# Side-chain changes in a minibinder against spore coat protein P

The starting design is a 63-residue minibinder that presents four strands to its target, spore coat protein P from Bacillales. All structures, and the direction of every change in binding, are computational predictions that no measurement has confirmed.

Target sequence: MDIEKMRKWLEITNEHKPSDFWTNVLKRKSPEDFFSLQKNTLTYDIYQDEQHTFVIVEMPGVYEEELTLRLLSRTRLHIRGNITPLFPKNMGVCQNRYYGEIDETIELPEPAEPRLLQAQCVNGLLHISYPRLMEHIPFQKKI

Starting design: NEYRLIKTEDGEYYLILTEYYRENGRRYRRRAIFRYRDDDDDGDDDDDFELVSALEYYYDYNQ

Predicted structure:
């Protein structure tokens, strides 16, 4: 379908959104969103500047080679791994850190190009970055 | 309110709508991401734009 149809859809949506638009949008998610709304064990932030999206995940003591990162879709980043205790469990006096399987999906604020996604562990943080994709539309945006 | 239309390397189009609003002295953002499905031979009802993601979050200050 062409850019003119997209432009008309944008004009109608931006000017004449129904009053319940956001209520319906925020309730109507994919099945993958339903599972990601369950309890997450990862603590993370997402940031954007004009050029990149950054996802910063707390991963103390974990190296990137111990993790599997996959894009399940262009907006869904899957992180899989396992955190093993440094000491045998029978030596524990107080164990409050999470140990075990990491199997989490992070919802991205913009689609990623899989080949441009980068990841690096630095100082207990997993730094994920990817460029923001830009396409200029020949018509002027409405506010 | 703003929107961005982007094209991926494999030719898919995504529409990203972001709305900014204030509530109880806090600033909020909500975002919806739609994927355009190009179905040239399909005469079916067109949901040309499929909702693929929706986020809502808040923060206490402007950047």
């Amino acid at each position: 379908m062409d850019i003119e149809k997209m432009r008309k859809w944008l004009e109608i949506t931006n000017e004449h959104k129904p009053s319940d638009f956001w209520t319906n949008v925020l309730k109507r998610k994919s099945p993958e969103d339903f599972f990601s709304l369950q309890k997450n064990t990862l603590t993370y932030d997402i940031y954007q500047d004009e050029q990149h999206t950054f996802v910063i995940v707390e991963m103390p003591g974990v190296y990137e080679e111990e993790l599997t990162l996959r894009l399940l879709s262009r907006t869904r980043l899957h992180i899989r791994g396992n955190i093993t205790p440094l000491f045998p469990k029978n030596m524990g006096v107080c164990q409050n850190r999470y140990y075990g399987e990491i199997d989490e999906t992070i919802e991205l604020p913009e689609p990623a190009e899989p080949r441009l996604l980068q990841a690096q562990c630095v100082n207990g943080l997993l730094h994920i970055s990817y460029p923001r994709l830009m396409e200029h539309i020949p018509f002027q945006k409405k506010i | 309110n703003e929107y961005r239309l982007i094209k991926t390397e494999d030719g898919e189009y995504y529409l990203i709508l972001t709305e900014y609003y204030r509530e109880n002295g806090r600033r909020y953002r909500r975002r919806a991401i739609f994927r355009y499905r190009d179905d040239d031979d399909d005469g079916d009802d067109d949901d040309d734009f499929e909702l693929v993601s929706a986020l809502e979050y808040y923060y206490d200050y402007n950047q």

On one side, binder Leu5, Leu15, Ala32, Phe34 and Phe49 meet a hydrophobic, helical region of the target formed by Met6, Trp9, Leu10, Phe21 and Trp22. Binder Ile6, Tyr14, Ile16 and Ile33 lie against the target loops around Arg74 and Pro109 to Pro111. Among the polar contacts, binder Arg4 forms a salt bridge with target Glu110, and binder Ser53 hydrogen-bonds to target Glu107. Every change below is made in the binder, starting from the best design so far.

1. If the binder undergoes D10N and E19F, its complex with the target is predicted to form more readily. Asn10 replaces a salt bridge to target Arg74 with a hydrogen bond. Phe19 gives up the glutamate's hydrogen bond to target Trp22 but rests against both that ring and target Phe21. A phenyl ring plausibly suits this aromatic patch better than a carboxylate, although the two changes cannot be separated. Both are carried forward.

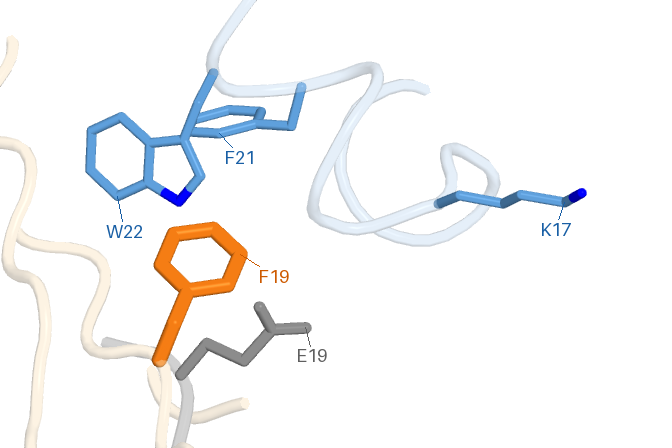
E19F beside target Lys17, Phe21 and Trp22, with the old side chain gray, the new one orange and target residues blue. Only one of the repeated predictions is pictured each time, with dashes for its possible hydrogen bonds; the text counts only contacts that most of the models share.

2. With L15K and F34E on the binder, predicted affinity decreases relative to the best design so far. Both original side chains lie against target Trp9 and its nonpolar neighbours. Lys15 adds a hydrogen bond to target Thr13 and Glu34 a salt bridge to target Arg28, but these probably do not repay the cost of placing charges in a hydrophobic patch. Neither is kept.

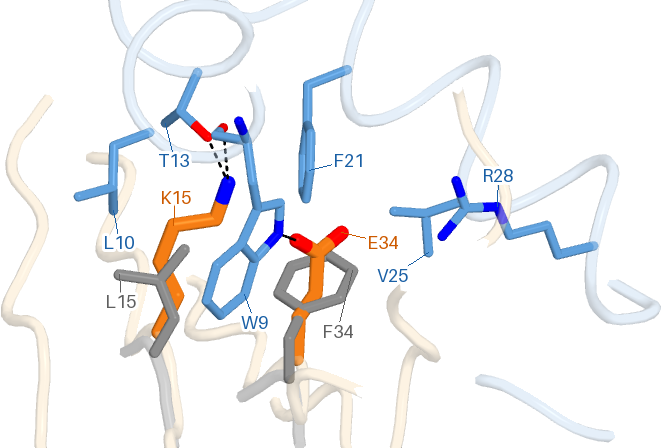
L15K and F34E among target Trp9, Leu10, Thr13, Phe21 and Arg28.

3. One would expect the Y3Q variant to bind about as tightly as the best design so far. Gln3 still touches target Leu10 and hydrogen-bonds to target Thr13 instead of the backbone of target Gln140, apparently an even exchange. Tyr3 stays.

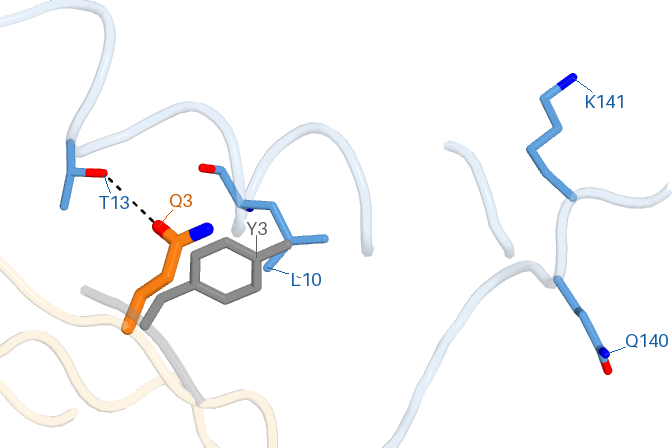
Y3Q near target Leu10, Thr13 and Gln140.

4. It would seem that I6V and R31K leave predicted affinity higher, and both are adopted. Val6 keeps the isoleucine's contacts with target Pro111 and Leu133. Lys31 remains against target Pro109 but loses the arginine's hydrogen bonds to that residue's backbone and to target Gln48. The contacts do not explain the gain.

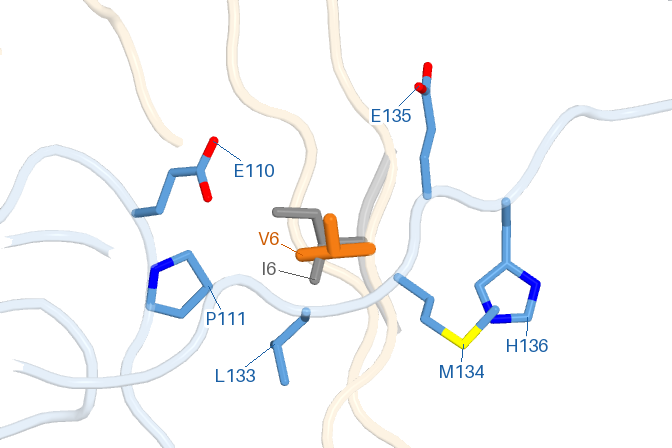
I6V beside target Pro111 and Leu133.

5. With R4N in place, modelled binding is far weaker than for the best design so far. Arg4 pairs with target Glu110 and hydrogen-bonds to the backbone of target Leu133, whereas Asn4 only leans on target Met134. Arginine's reach and charge appear to matter despite the like charge of target Arg132 nearby, and it is retained.

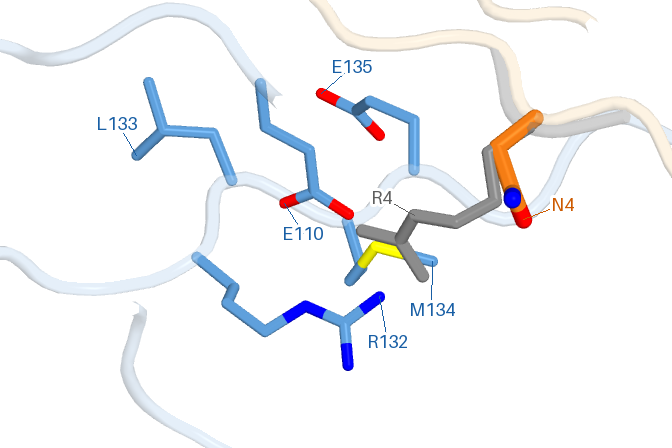
R4N among target Glu110, Arg132, Leu133 and Met134.

6. If the binder undergoes S53V, the complex is predicted to form much less readily. Valine touches target Thr75 and Glu107 but has no hydroxyl to donate the serine's hydrogen bond to Glu107. Covering a carboxylate without offering it a partner is probably costly, and Ser53 stays.

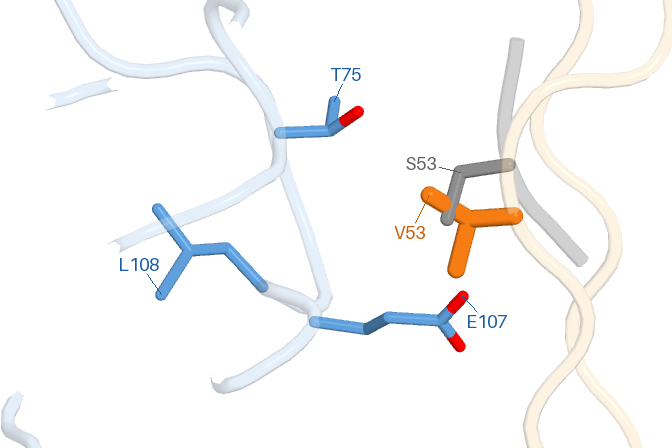
S53V beside target Thr75 and Glu107.

7. For the variant carrying L15F and L55H, computed affinity decreases relative to the best design so far. Phe15 reaches target Trp9 as well as Leu10. Where Leu55 touches target Glu107, His55 also hydrogen-bonds to its backbone and extends to target Leu108 and Pro109. Binder Ala32 and Ile33 meanwhile lose target Phe21 and Thr75, respectively, so the larger rings may disturb packing elsewhere. Both changes are dropped.

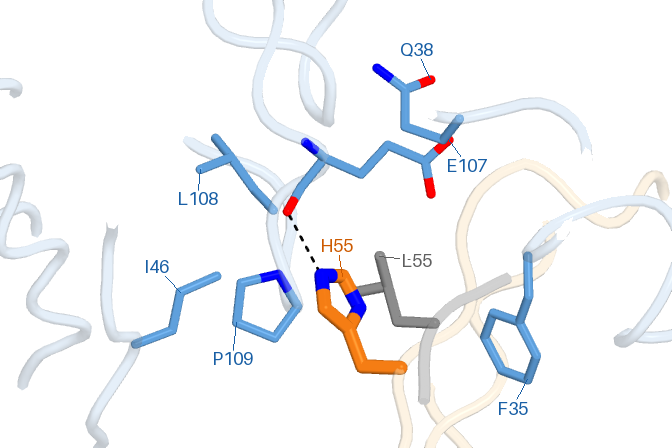
L55H near target Glu107, Leu108 and Pro109.

8. One would expect the L55A variant to bind more tightly than the best design so far. Ala55 keeps the contact with target Glu107, while binder Tyr57 gains a hydrogen bond to that residue's backbone and settles against target Pro109. The smaller nonpolar side chain may let this end of the fourth strand sit closer. L55A is carried forward.

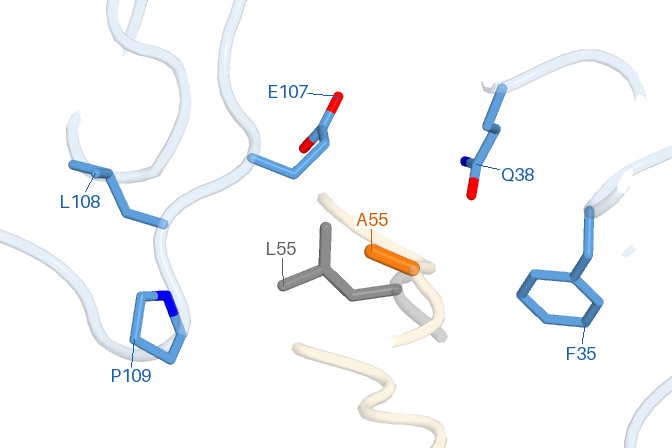
L55A near target Phe35, Glu107 and Pro109.

9. It would seem that Y3F and E9Q leave predicted affinity about where it was. Phe3 keeps the contact with target Leu10 and adds target Lys141. Gln9 turns a salt bridge with target Arg115 into a hydrogen bond but removes a like charge beside target Glu113, effects that may cancel. Neither change is adopted.

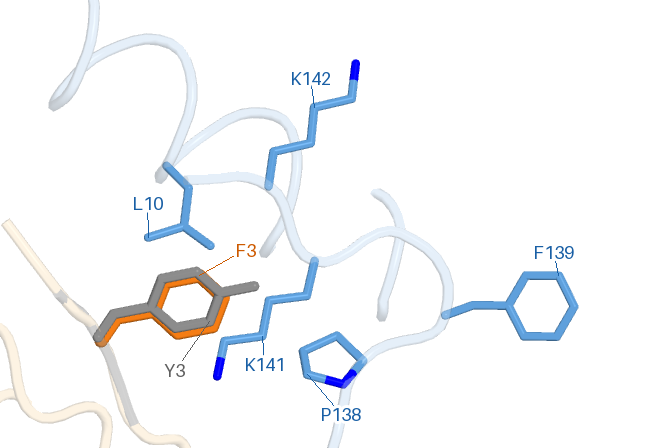
Y3F beside target Leu10 and Lys141.

10. With E9K and Y21A in place, predicted binding is weaker than for the best design so far. Lys9 keeps its backbone hydrogen bond to target Glu113 but no longer engages target Arg115, and Ala21 loses the tyrosine's hydrogen bond to target Trp22. Either loss could be responsible, and the pair is discarded.

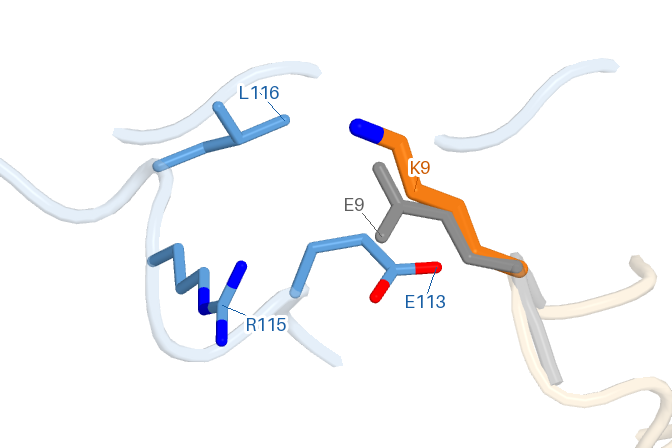
E9K near target Glu113, Arg115 and Leu116.

11. If the binder undergoes I16A and A32Y, the complex is expected to form far less readily. Ile16 covers target Glu110 and Pro111, whereas alanine only grazes target Pro109. Ala32 fits against target Phe21 and Trp22; tyrosine retains only Trp22, from which binder Tyr21 and Arg30 disengage. A gap at one site and crowding at the other are both plausible. Neither change is kept.

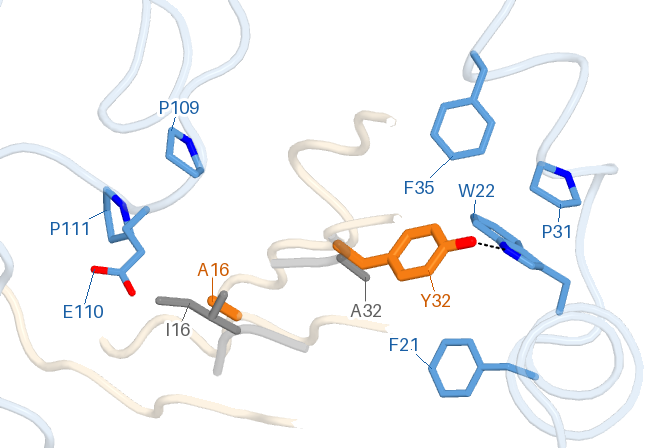
A32Y and I16A with target Phe21, Trp22, Pro109, Glu110 and Pro111.

12. With A54D on the binder, predicted affinity decreases relative to the best design so far. Ala54 rests on target Phe34, and its backbone hydrogen-bonds to target Gln38. Aspartate loses that bond and gains a salt bridge to target Arg28, but its charge sits against target Trp22 and Phe34, probably a poor setting for a carboxylate. Alanine remains.

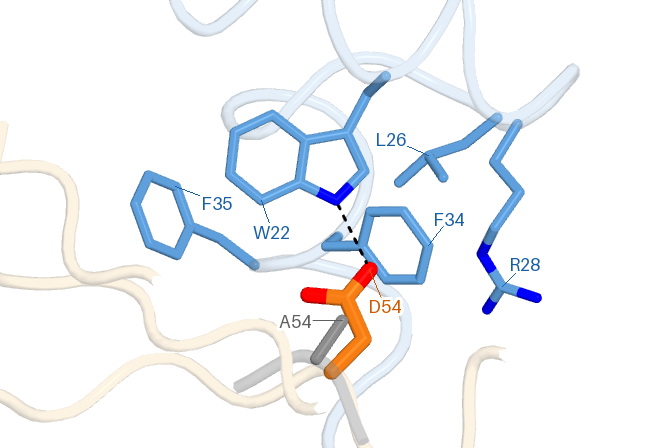
A54D among target Trp22, Arg28 and Phe34.

13. One would expect the variant with K31G and D45F to bind far more weakly than the best design so far. Beforehand, Lys31 lies against target Pro109 and Asp45 only brushes target Lys5. The variant cannot be placed reliably on the target, so its contacts are unknown. Glycine may loosen the third strand, but the cause is unresolved, and both changes are dropped.

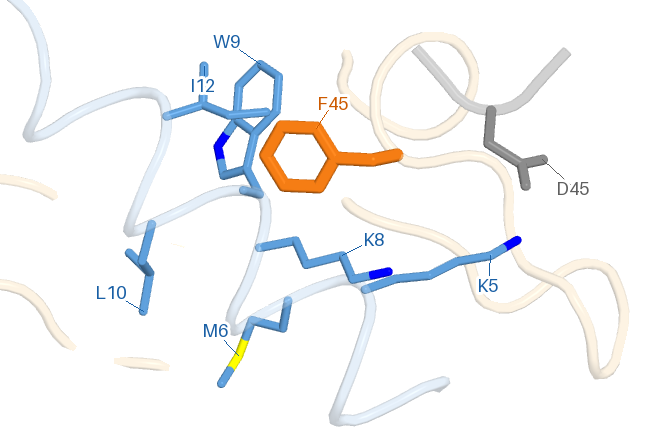
D45F, laid onto the earlier design's pose, near target Lys5, Lys8 and Trp9.

14. It would seem that Y14E and A54I leave predicted affinity much lower. The changes remove a ring that lies against target Arg74 and Pro111 and add branched bulk where alanine meets target Phe34. Either might spoil the fit, but no dependable arrangement of the complex emerges to show how. Neither is retained.

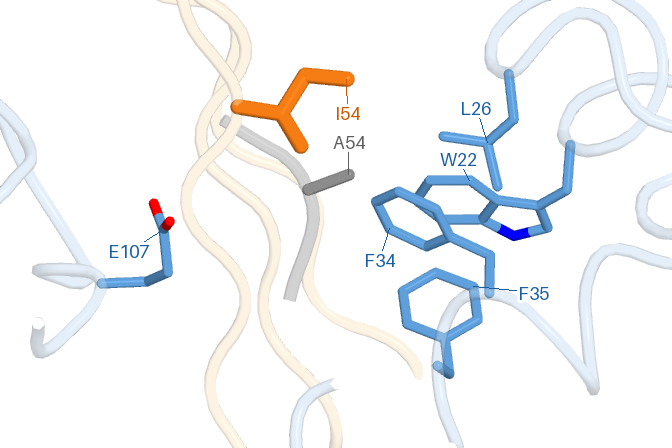
A54I, superimposed on the earlier design's pose, near target Trp22, Leu26 and Phe34.

15. With R30W in place, modelled binding is weaker than for the best design so far. Arg30 lies along target Trp22 and Phe35 and forms a salt bridge with target Glu32. Tryptophan touches only target Pro31 and Phe35, and binder Phe19 and Tyr21 also lose target Trp22. The site appears to prefer a flexible chain with a positive tip, so arginine stays.

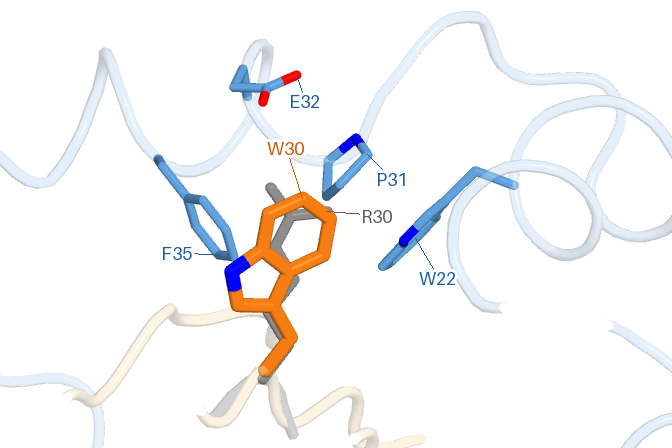
R30W among target Trp22, Pro31, Glu32 and Phe35.

16. If the binder undergoes D46S and V52P, the complex is predicted to form much less readily. Asp46 and Val52 scarcely reach target Trp9 and Thr75, respectively, and the variant's placement is uncertain, so contacts explain little. Proline lacks a backbone amide hydrogen and may break the fourth strand, though its effect is not isolated. The pair is rejected.

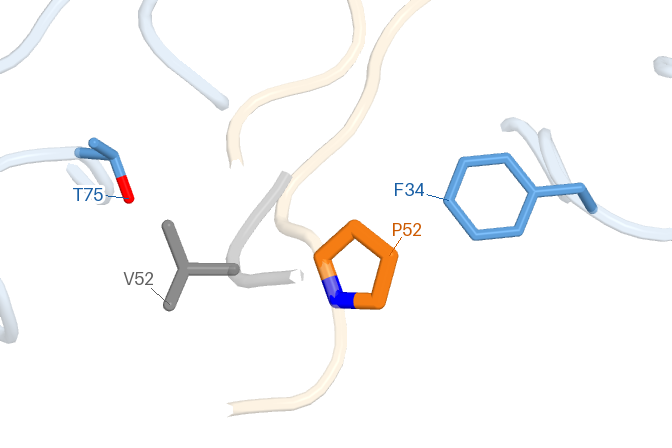
V52P near target Phe34 and Thr75.

17. For the S53E variant, computed affinity falls sharply relative to the best design so far. Glutamate touches target Thr75, Arg76 and Glu107, but replaces the hydrogen bond to Glu107 with an opposing negative charge of its own. Taken with S53V, this suggests that the position needs a small hydrogen-bond donor. Serine is retained.

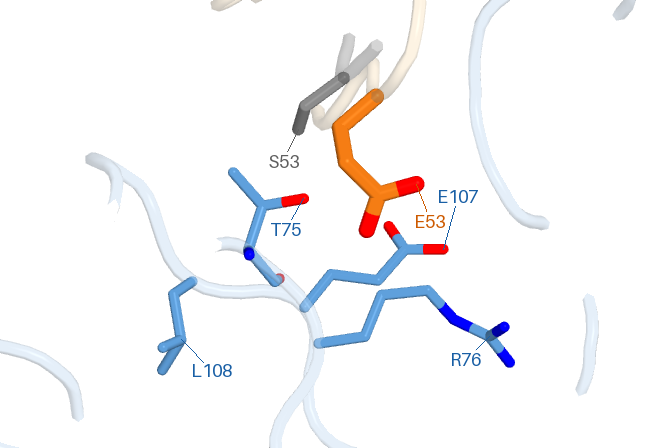
S53E beside target Thr75, Arg76 and Glu107.

18. One would expect the variant with R30Y and Y36L to bind much more weakly than the best design so far. Tyr30 keeps target Trp22 but loses target Phe35 and the salt bridge to target Glu32. Leu36 still touches target Met1 but loses the tyrosine's hydrogen bond to the backbone of target Asp2. Both polar losses may contribute, and neither change is kept.

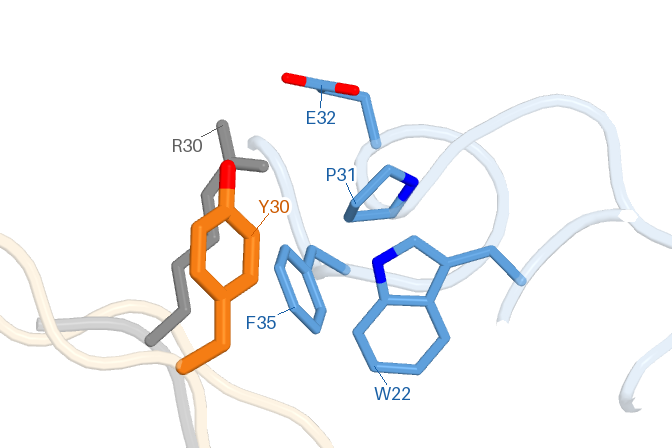
R30Y among target Trp22, Glu32 and Phe35.

19. It would seem that A55S leaves predicted affinity lower. Alanine sits against target Glu107, whereas serine makes only glancing contact with it and with target Phe35. Small size alone is apparently not enough, perhaps because the hydroxyl finds no partner. Ala55 stays.

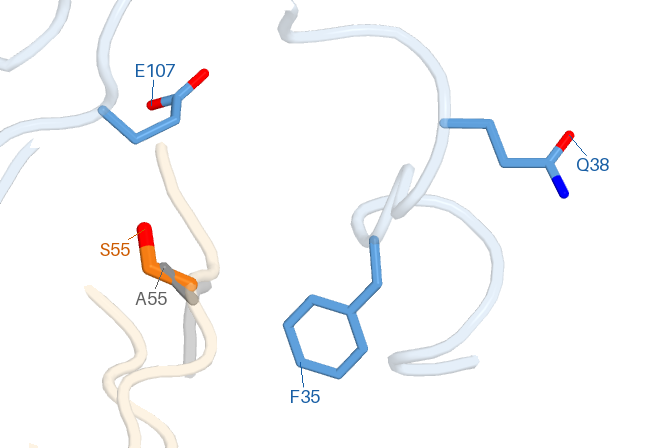
A55S near target Phe35, Gln38 and Glu107.

The best design overall is design 8, which carries I6V, D10N, E19F, R31K and L55A. It is predicted to bind far better than the starting design, and its interface is modelled with confidence.

Final design: NEYRLVKTENGEYYLILTFYYRENGRRYRRKAIFRYRDDDDDGDDDDDFELVSAAEYYYDYNQ

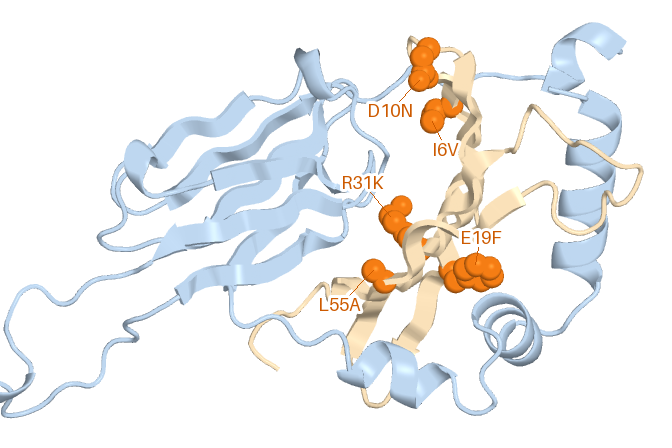
The final complex, with the target pale blue, the binder pale orange and the side chains that differ from the start as orange spheres.

Against this target, the predictions favor hydrophobic packing held in place by specific polar contacts. The clearest requirements, each isolated by single changes, are binder Arg4 for target Glu110, binder Ser53 for target Glu107, binder Arg30 for target Glu32 and Trp22, and small nonpolar side chains at binder positions 54 and 55. Paired changes suggest, less firmly, that the target's helical region prefers binder Leu15, Phe19, Phe34 and a small Ala32, and that the loop around target Pro111 prefers binder Tyr14 and Ile16. Binder positions 3 and 9 appear more tolerant of neutral replacements.

The predictions disfavor new charges against the target's aromatic residues, an acid facing target Glu107, added bulk where alanine fits and, tentatively, glycine or proline within the strands. An extra contact at the changed residue is no guarantee of better predicted binding, particularly when packing elsewhere is lost.